# Mutating a nanobody against a scallop leucine-rich repeat protein

The target is leucine-rich repeat-containing protein 40-like isoform X2, from Pectinidae.

Target sequence (possibly a single domain): MAAEAALVAQRLQEAQENNKIELNMSDNKLSEFPEEMSEMTDIQTLDISKNQFTCLPDVVYQYSKLHRLKLDHNHISDIDVERLIQMSSLQEVDLRGNPLSPEAKCRLQESSIKVLLDRPEEGDS

Starting nanobody, with each chain numbered sequentially as shown: QVQLVESGGGLVQPRGSLRLSCAASGFTFSSYQMSWYRQAPGKEREMVSTISISGKRTNYSDSVKGRFTISRDNAKNTVYLHMNSLKPEDTAVYYCNAYDYYDGPWGQGTQVTVSS

Folding the sequences together gives this model.
Amino acid sequence: MAAEAALVAQRLQEAQENNKIELNMSDNKLSEFPEEMSEMTDIQTLDISKNQFTCLPDVVYQYSKLHRLKLDHNHISDIDVERLIQMSSLQEVDLRGNPLSPEAKCRLQESSIKVLLDRPEEGDS
Amino acid sequence: QVQLVESGGGLVQPRGSLRLSCAASGFTFSSYQMSWYRQAPGKEREMVSTISISGKRTNYSDSVKGRFTISRDNAKNTVYLHMNSLKPEDTAVYYCNAYDYYDGPWGQGTQVTVSS
């Protein structure tokens, strides 16, 4: 919606002007990254939880200082795990509440990055 | 019914060693990363180490790197923390964790006390 887009643009501009290292874009019905985010290279914490993303946007892989990435409660089913594990500063990624395949979960859990996933259901094997 | 039971803590002198164990049940252990966390009195719980599902990749906090070794035995559903060169600042309750530390589950932990 237009109101959400205006709020998103405001938060991006404020973060850019104040050299913020933490950006919270949670709960905004986003499905695409605003173009301005490609210029925010100092981000260390990014929260895009509770949006409508179906994949991890390419620009996220360019955040060389990113430590924490919150992606929980989106519709993400496709992630380039090899690119994620190459992000040398990334320590934690939260992927709870996403429709990840068993294969993607396995690949993510072969890394040294802490990956937060949904609790297994009782009896799950 | 996920259960995590930590053990192996105790009182040890500086530069001493301990091996902690965490027995896990109620989930498919070999499908999840395992981590060790610790919490000292008056401090927040902090990550100590994480190990991949195969055990081939590990990560350590800067405060323990080179002194602690995480390992796992998927046949026994157990994760270990071998602690060498212990210092008083390592004194804490140690916990293991899988998948999601926000919701747990957490066990009771095992106390490690390094005398000063």

All structures and effects on binding here are computed, so treat them as plausible estimates rather than measurements.

1. The first round makes Tyr99Asn/Asp100Gln in the nanobody's CDR3. Tyr99 shares a backbone hydrogen bond with target Leu117 and rests against target Arg119 and Pro120, while Asp100 forms a salt bridge with target Arg96. The pair is expected to enhance affinity, and this variant becomes the parent sequence, on which the next round builds. Asn99 hydrogen bonds to the backbone of target Val115 and touches Leu116 beside it. Gln100 hydrogen bonds to target Gln109 and lies along target Leu117, Asp118 and Pro120. These amides may fit the target strand well enough to offset binder Tyr101 leaving target Glu92 and Leu116, though neither can be credited alone.

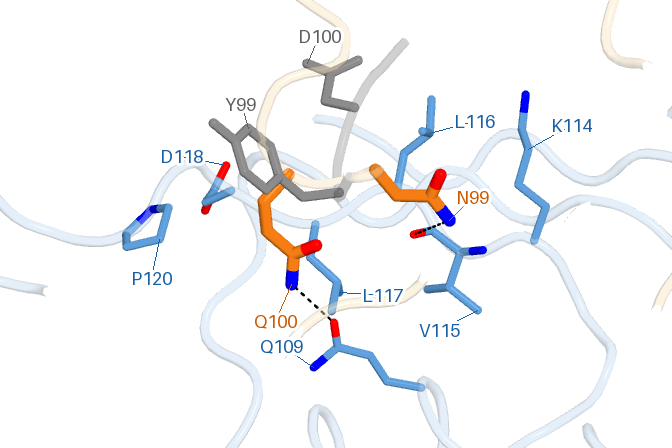
Tyr99Asn/Asp100Gln near target Gln109, Val115 and Leu117, with old side chains in gray, new ones in orange and target residues in blue. Only one of the repeated predictions is pictured each time, with dashes for its possible hydrogen bonds; the description keeps to bonds found in a majority of the models.

2. Thr50Asn changes a CDR2 residue that sits against target Lys114. The variant is predicted to bind better, so Asn50 joins the parent sequence. It touches the same lysine, while binder Gln33 gains a hydrogen bond to the backbone of target Gln109 and binder Tyr101 loses contact with target Pro120. A small shift in the nanobody's seating may be responsible, since the contact at position 50 does not itself explain the gain.

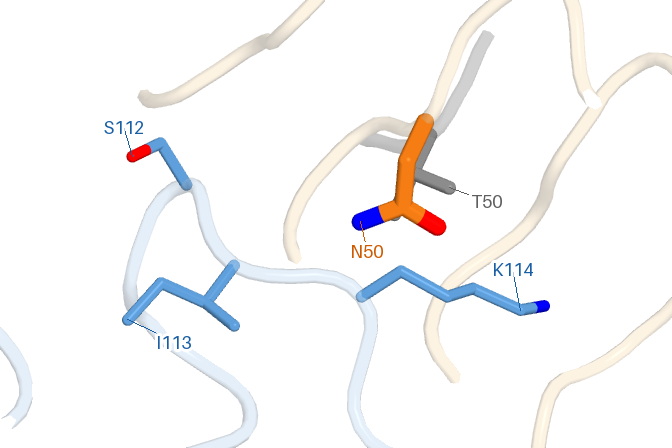
Thr50Asn beside target Ser112, Ile113 and Lys114.

3. Asn50Ser/Pro105Asn shortens the side chain facing target Lys114 and replaces a CDR3 proline that only grazes target Arg119. This combination is expected to reduce affinity sharply and is dropped. Both new residues keep those contacts, but binder Asn99 loses its hydrogen bond to target Val115, as does binder Gly104 to target Arg119. Proline restricts the backbone, so its removal may loosen CDR3, although Ser50 could also be responsible.

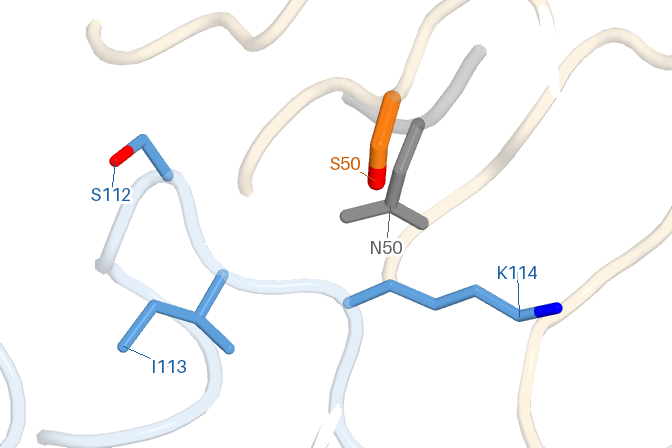
Asn50Ser with target Ser112, Ile113 and Lys114.

4. Next comes Ile53His in CDR2, where the isoleucine leans on target Gln109 and Glu110 and pairs its backbone with that of the glutamine. Predicted affinity is about the same, and the parent sequence keeps Ile53. His53 preserves these contacts, and both it and binder Ser52 gain hydrogen bonds to target Glu110. Losses elsewhere, including the bond from binder Asn59 to target Gln91, may cancel the benefit.

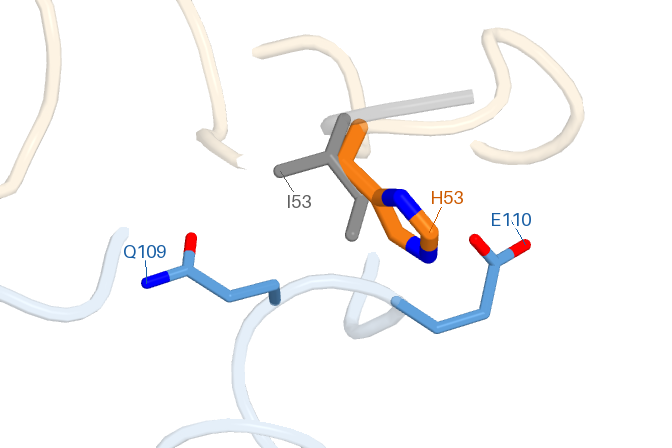
Ile53His next to target Gln109 and Glu110.

5. Ser52Tyr/Arg57Ser alters CDR2 where Ser52 meets target Glu110 and Arg57 lies across target Ser111 and Ser112. The variant is predicted to bind much worse and is discarded. It cannot be placed reliably on the target, so its contacts are unknown. Tyrosine may crowd a space suited to serine, or shortening residue 57 may remove useful surface.

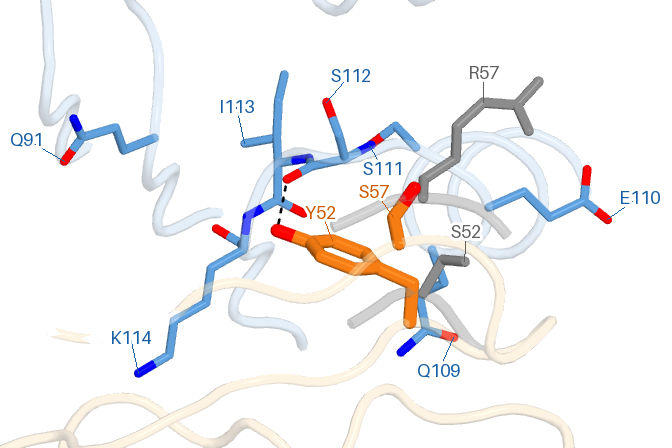
Ser52Tyr/Arg57Ser around target Glu110, Ser111 and Ser112.

6. Gly104Tyr adds an aromatic ring to a CDR3 residue whose backbone hydrogen bonds to target Arg119. This single mutation is expected to reduce affinity greatly, so glycine stays. Tyr104 finds no lasting contact with the target, and binder Gln100 loses touch with target Asp118. Glycine permits tight turns and close approaches that other residues resist, and the loop probably relies on that here.

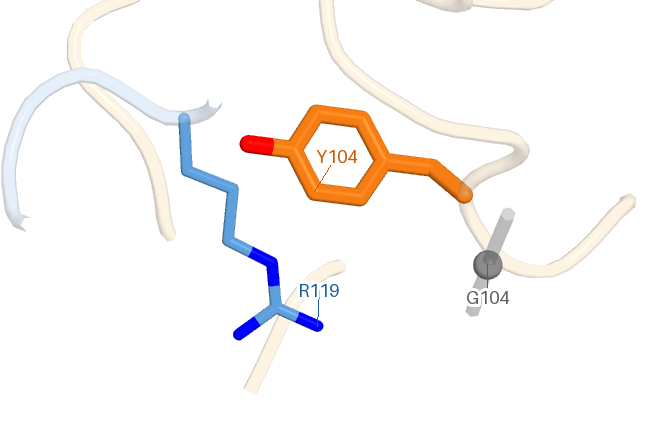
Gly104Tyr and target Arg119.

7. Ser52Gly/Gly104Arg removes the CDR2 side chain beside target Glu110 and puts a positive charge where the CDR3 backbone bonds to target Arg119. Binding is predicted to be far worse, and neither mutation is kept. Gly52 only brushes the target, Arg104 has no stable partner, and binder Asn59 and Asn99 lose their bonds to the target backbone. Given round 6, losing Gly104 could be enough to explain this.

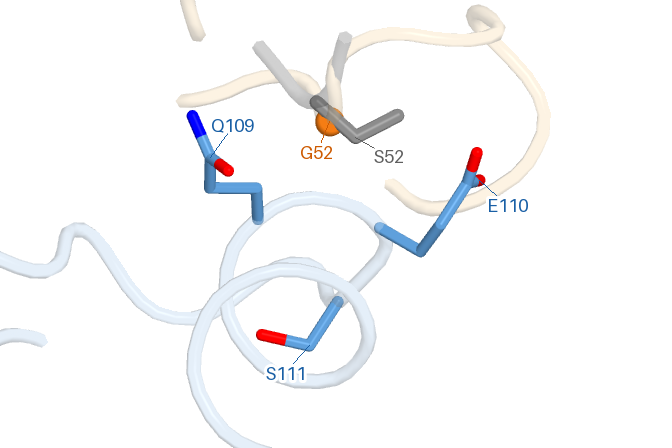
Ser52Gly near target Gln109, Glu110 and Ser111.

8. Asn99Phe/Gln100Ile trades CDR3 amides for hydrophobic side chains. In the parent sequence, Asn99 bonds to the backbone of target Val115, and Gln100 runs along target Leu117, Asp118 and Arg119. The pair is expected to reduce affinity substantially and is set aside. Phe99 touches target Lys114, but its ring cannot replace the hydrogen bond, and Ile100 scarcely reaches target Arg119 and Pro120. The exposed target backbone seems to need polar partners more than hydrophobic bulk.

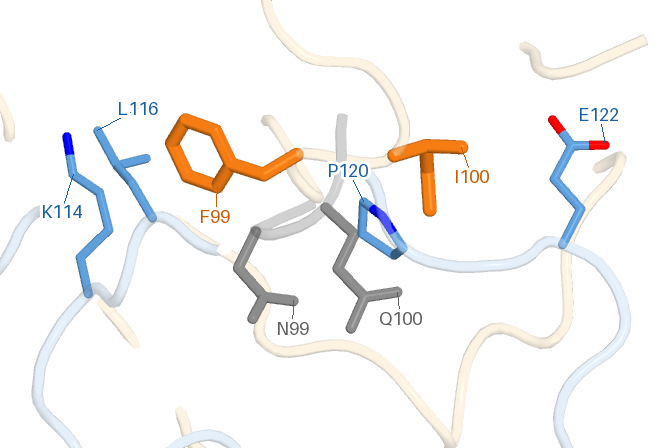
Asn99Phe/Gln100Ile near target Lys114, Leu116 and Pro120, with the old binder overlaid on the new pose.

9. Arg57Glu/Thr58Pro reverses the CDR2 charge over target Ser111 and Ser112 and replaces a threonine that just skims the latter. Affinity is expected to be essentially unchanged, so the parent sequence stands. Glu57 and Pro58 make much the same contacts as their predecessors. This suggests that position 57 supplies surface more than charge, which suits its neutral serine partners.

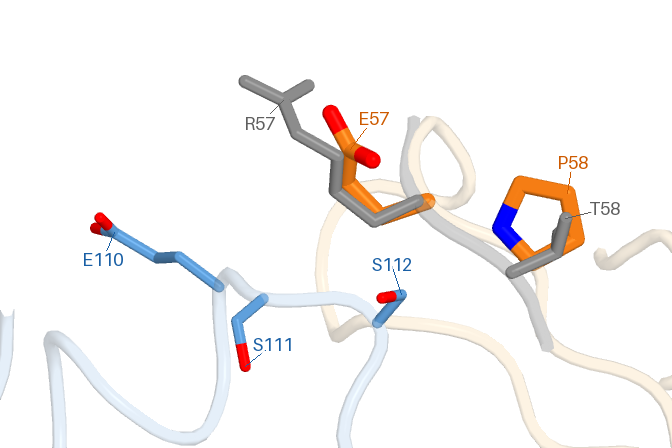
Arg57Glu/Thr58Pro alongside target Glu110, Ser111 and Ser112.

10. Ser52Ile/Asn99Gln enlarges both the CDR2 serine at target Glu110 and the CDR3 amide bonded to target Val115. The variant is predicted to bind much worse and is not carried forward. No dependable binding arrangement emerges. Glutamine's extra methylene could misplace the amide, or branched isoleucine could crowd the target loop.

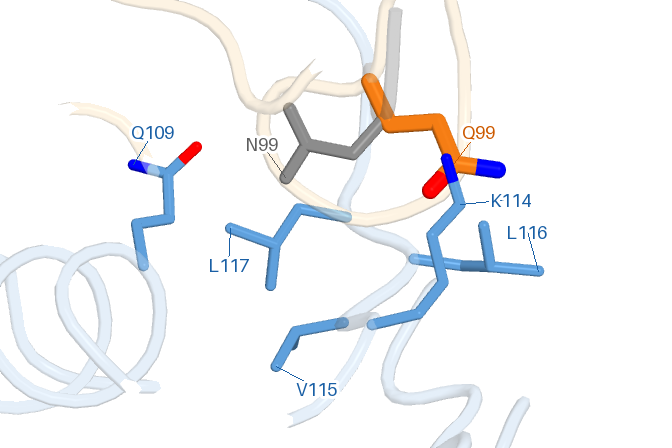
Asn99Gln, overlaid on the parent's pose, with target Lys114, Val115 and Leu116.

11. In Asn50Ser/Tyr101Arg, the original CDR2 asparagine contacts target Lys114 and the CDR3 tyrosine rests against target Arg119. These mutations are expected to reduce affinity severely and are rejected. The modelled complex is too uncertain to assign contacts. Arg101 might repel the target arginine, but Ser50 also featured in round 3 and remains a suspect.

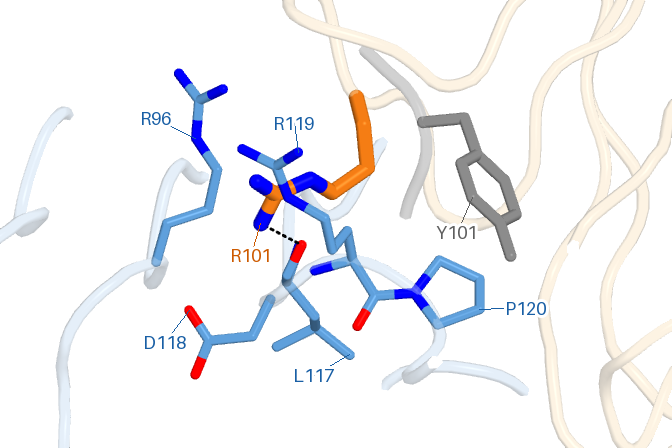
Tyr101Arg among target Arg96, Asp118, Arg119 and Pro120.

12. Asn99Gly/Pro105Leu removes the CDR3 amide bonded to target Val115 and the proline at the fringe of target Arg119. Much worse binding is predicted, leaving the parent sequence in place. Gly99 makes only glancing contact with the target strand, Leu105 makes none that persists, and the salt bridge from binder Asp103 to target Arg96 disappears. Besides costing a hydrogen bond, the pair probably makes the loop more flexible.

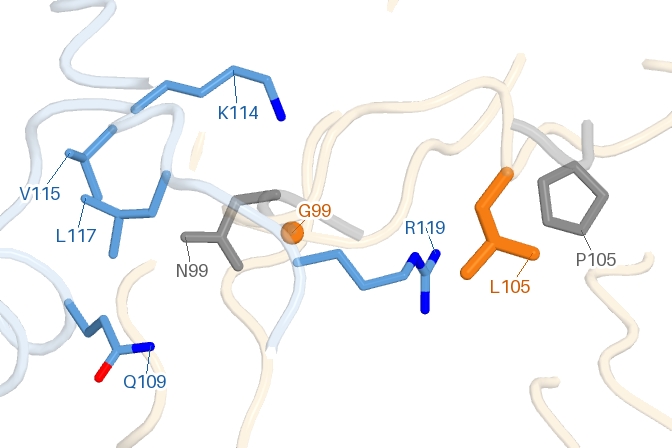
Asn99Gly/Pro105Leu with target Lys114, Val115 and Arg119.

13. Ser54Gly removes the side chain of a CDR2 serine that hydrogen bonds to target Glu110. The variant is predicted to bind about as well as the parent sequence, which retains Ser54. Gly54 has no consistent target contact, and the remaining interface is undisturbed. The lost bond apparently contributes little, perhaps because water can take its place.

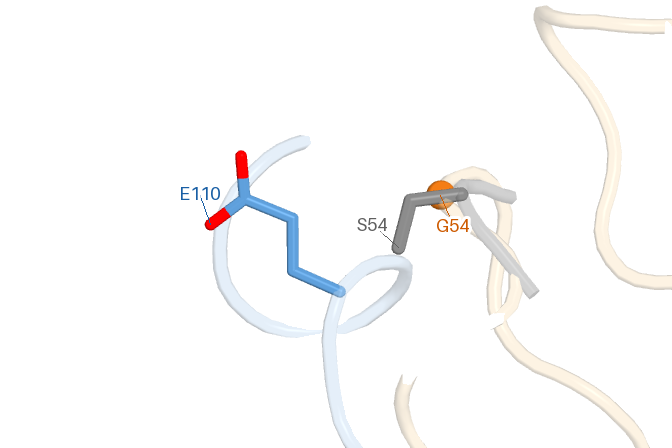
Ser54Gly beside target Glu110.

14. Tyr102Lys/Gly104Ser changes CDR3 where Tyr102 covers target Leu116 and the Gly104 backbone bonds to target Arg119. The pair is expected to reduce affinity markedly and is dropped. Lys102 lies against target Arg119 instead of the leucine, Ser104 holds no regular contact, and binder Asn59 and Asn99 lose their bonds to the target backbone. Even a small side chain may be unwelcome at 104, though losing the aromatic contact could matter as much.

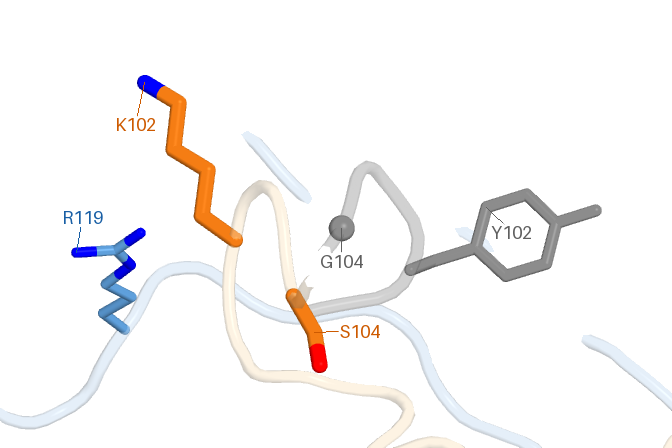
Tyr102Lys/Gly104Ser near target Arg119, with the old binder overlaid on the new pose.

15. Asn50Ala/Asn59Arg replaces CDR2 amides: Asn50 adjoins target Lys114, and Asn59 hydrogen bonds to the backbone of target Gln91 and Ser112. This variant is predicted to bind far worse, so both asparagines stay. Its position on the target is unresolved. Arginine may be too long to reproduce those bonds, and alanine may leave a gap beside the lysine.

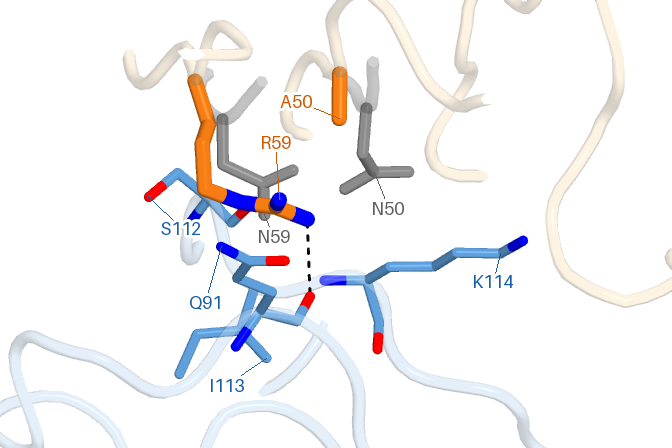
Asn50Ala/Asn59Arg with target Gln91, Ser112 and Lys114.

16. Asn50Glu/Pro105Met puts an acid at the CDR2 contact with target Lys114 and replaces the proline that lightly touches target Arg119. Together they are expected to reduce affinity greatly, and neither is adopted. There is no trustworthy structure to show whether a salt bridge forms. Burying glutamate may cost more than it returns, or CDR3 may depend on its proline.

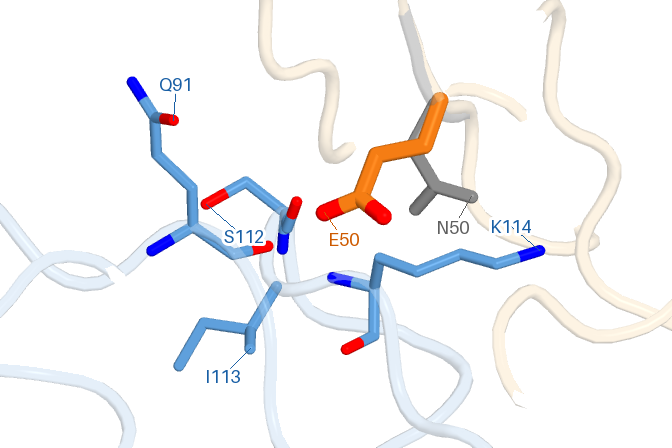
Asn50Glu, overlaid on the parent's pose, near target Gln91, Ser112 and Lys114.

17. Ile53Thr/Arg57Tyr changes the CDR2 isoleucine at target Gln109 and Glu110 and the arginine over target Ser111 and Ser112. The variant is predicted to bind better and becomes the parent sequence. Thr53 keeps the backbone pairing with target Gln109 and hydrogen bonds to target Glu110 through both side chain and backbone. Binder Ser52 also bonds to that glutamate, while Tyr57 spans it and both target serines. Added hydrogen bonds brought no net benefit in round 4, so the gain may reflect the combined fit of a compact polar residue and a broad ring.

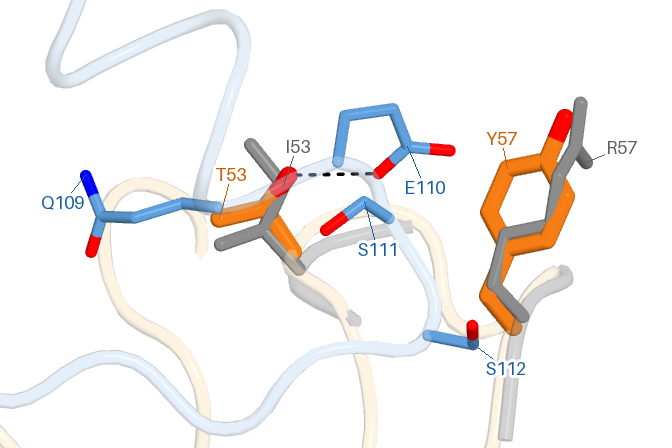
Ile53Thr/Arg57Tyr along target Gln109, Glu110, Ser111 and Ser112.

18. Gln33Ser/Pro105Trp shortens a CDR1 glutamine that hydrogen bonds to the backbone of target Gln109, Ile113 and Val115, and replaces the proline marginally touching target Arg119. The pair is expected to reduce affinity steeply and is discarded. Ser33 hardly reaches target Gln109, Trp105 gains no firm contact, and binder Asn99 loses its bond to target Val115. Serine is probably too short to bridge these backbone groups, though tryptophan may add to the loss.

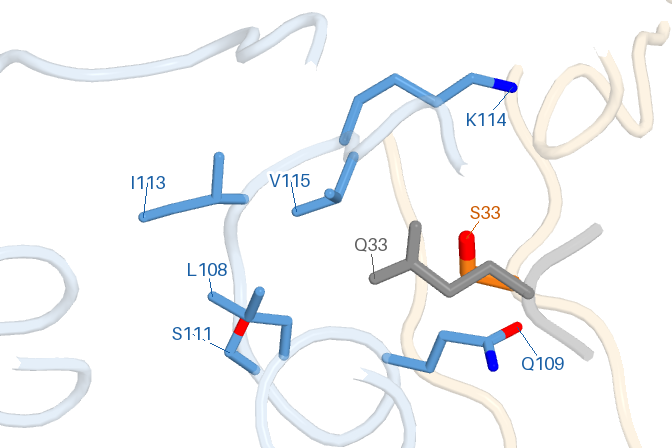
Gln33Ser facing target Gln109, Ile113 and Val115.

The best design overall comes from round 17. It carries Thr50Asn/Ile53Thr/Arg57Tyr/Tyr99Asn/Asp100Gln and is predicted to bind far better than the starting nanobody.

Final sequence: QVQLVESGGGLVQPRGSLRLSCAASGFTFSSYQMSWYRQAPGKEREMVSNISTSGKYTNYSDSVKGRFTISRDNAKNTVYLHMNSLKPEDTAVYYCNANQYYDGPWGQGTQVTVSS

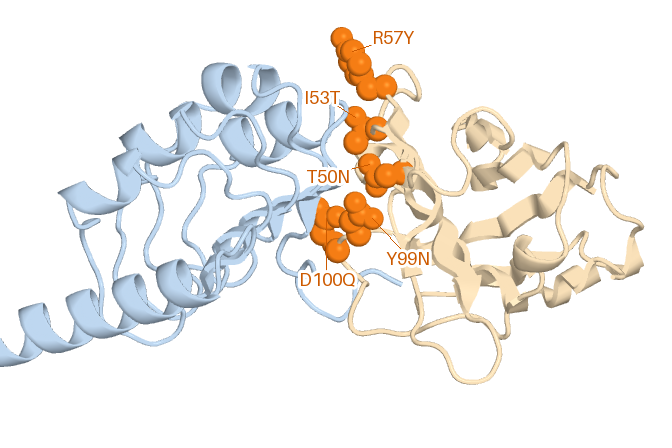
The final complex, with the target in pale blue, the binder in pale orange and side chains that differ from the start as orange spheres.

Against this target, the predictions favor amide side chains that reach exposed backbone: binder Gln33 at target Gln109, Ile113 and Val115, binder Asn59 at target Gln91 and Ser112, and binder Asn99 at target Val115. They also favor binder Asn50 beside target Lys114 and binder Gln100 at target Gln109. Around target Glu110 and the adjoining serines, the preferred binder combination is small, polar Ser52 and Thr53 with aromatic Tyr57, while positions 54 and 58 appear more tolerant. In CDR3, the favored design keeps Tyr101 against target Arg119 and Pro120, Tyr102 against target Leu116, Asp103 paired with target Arg96, and Gly104 bonded to target Arg119.

The clearest change to avoid is a bulky replacement for binder Gly104. The predictions also discourage shortening binder residue 33, enlarging 52, making 99 and 100 hydrophobic, and replacing Asn50, Asn59, Asn99 or Pro105, although these warnings all rest on paired mutations.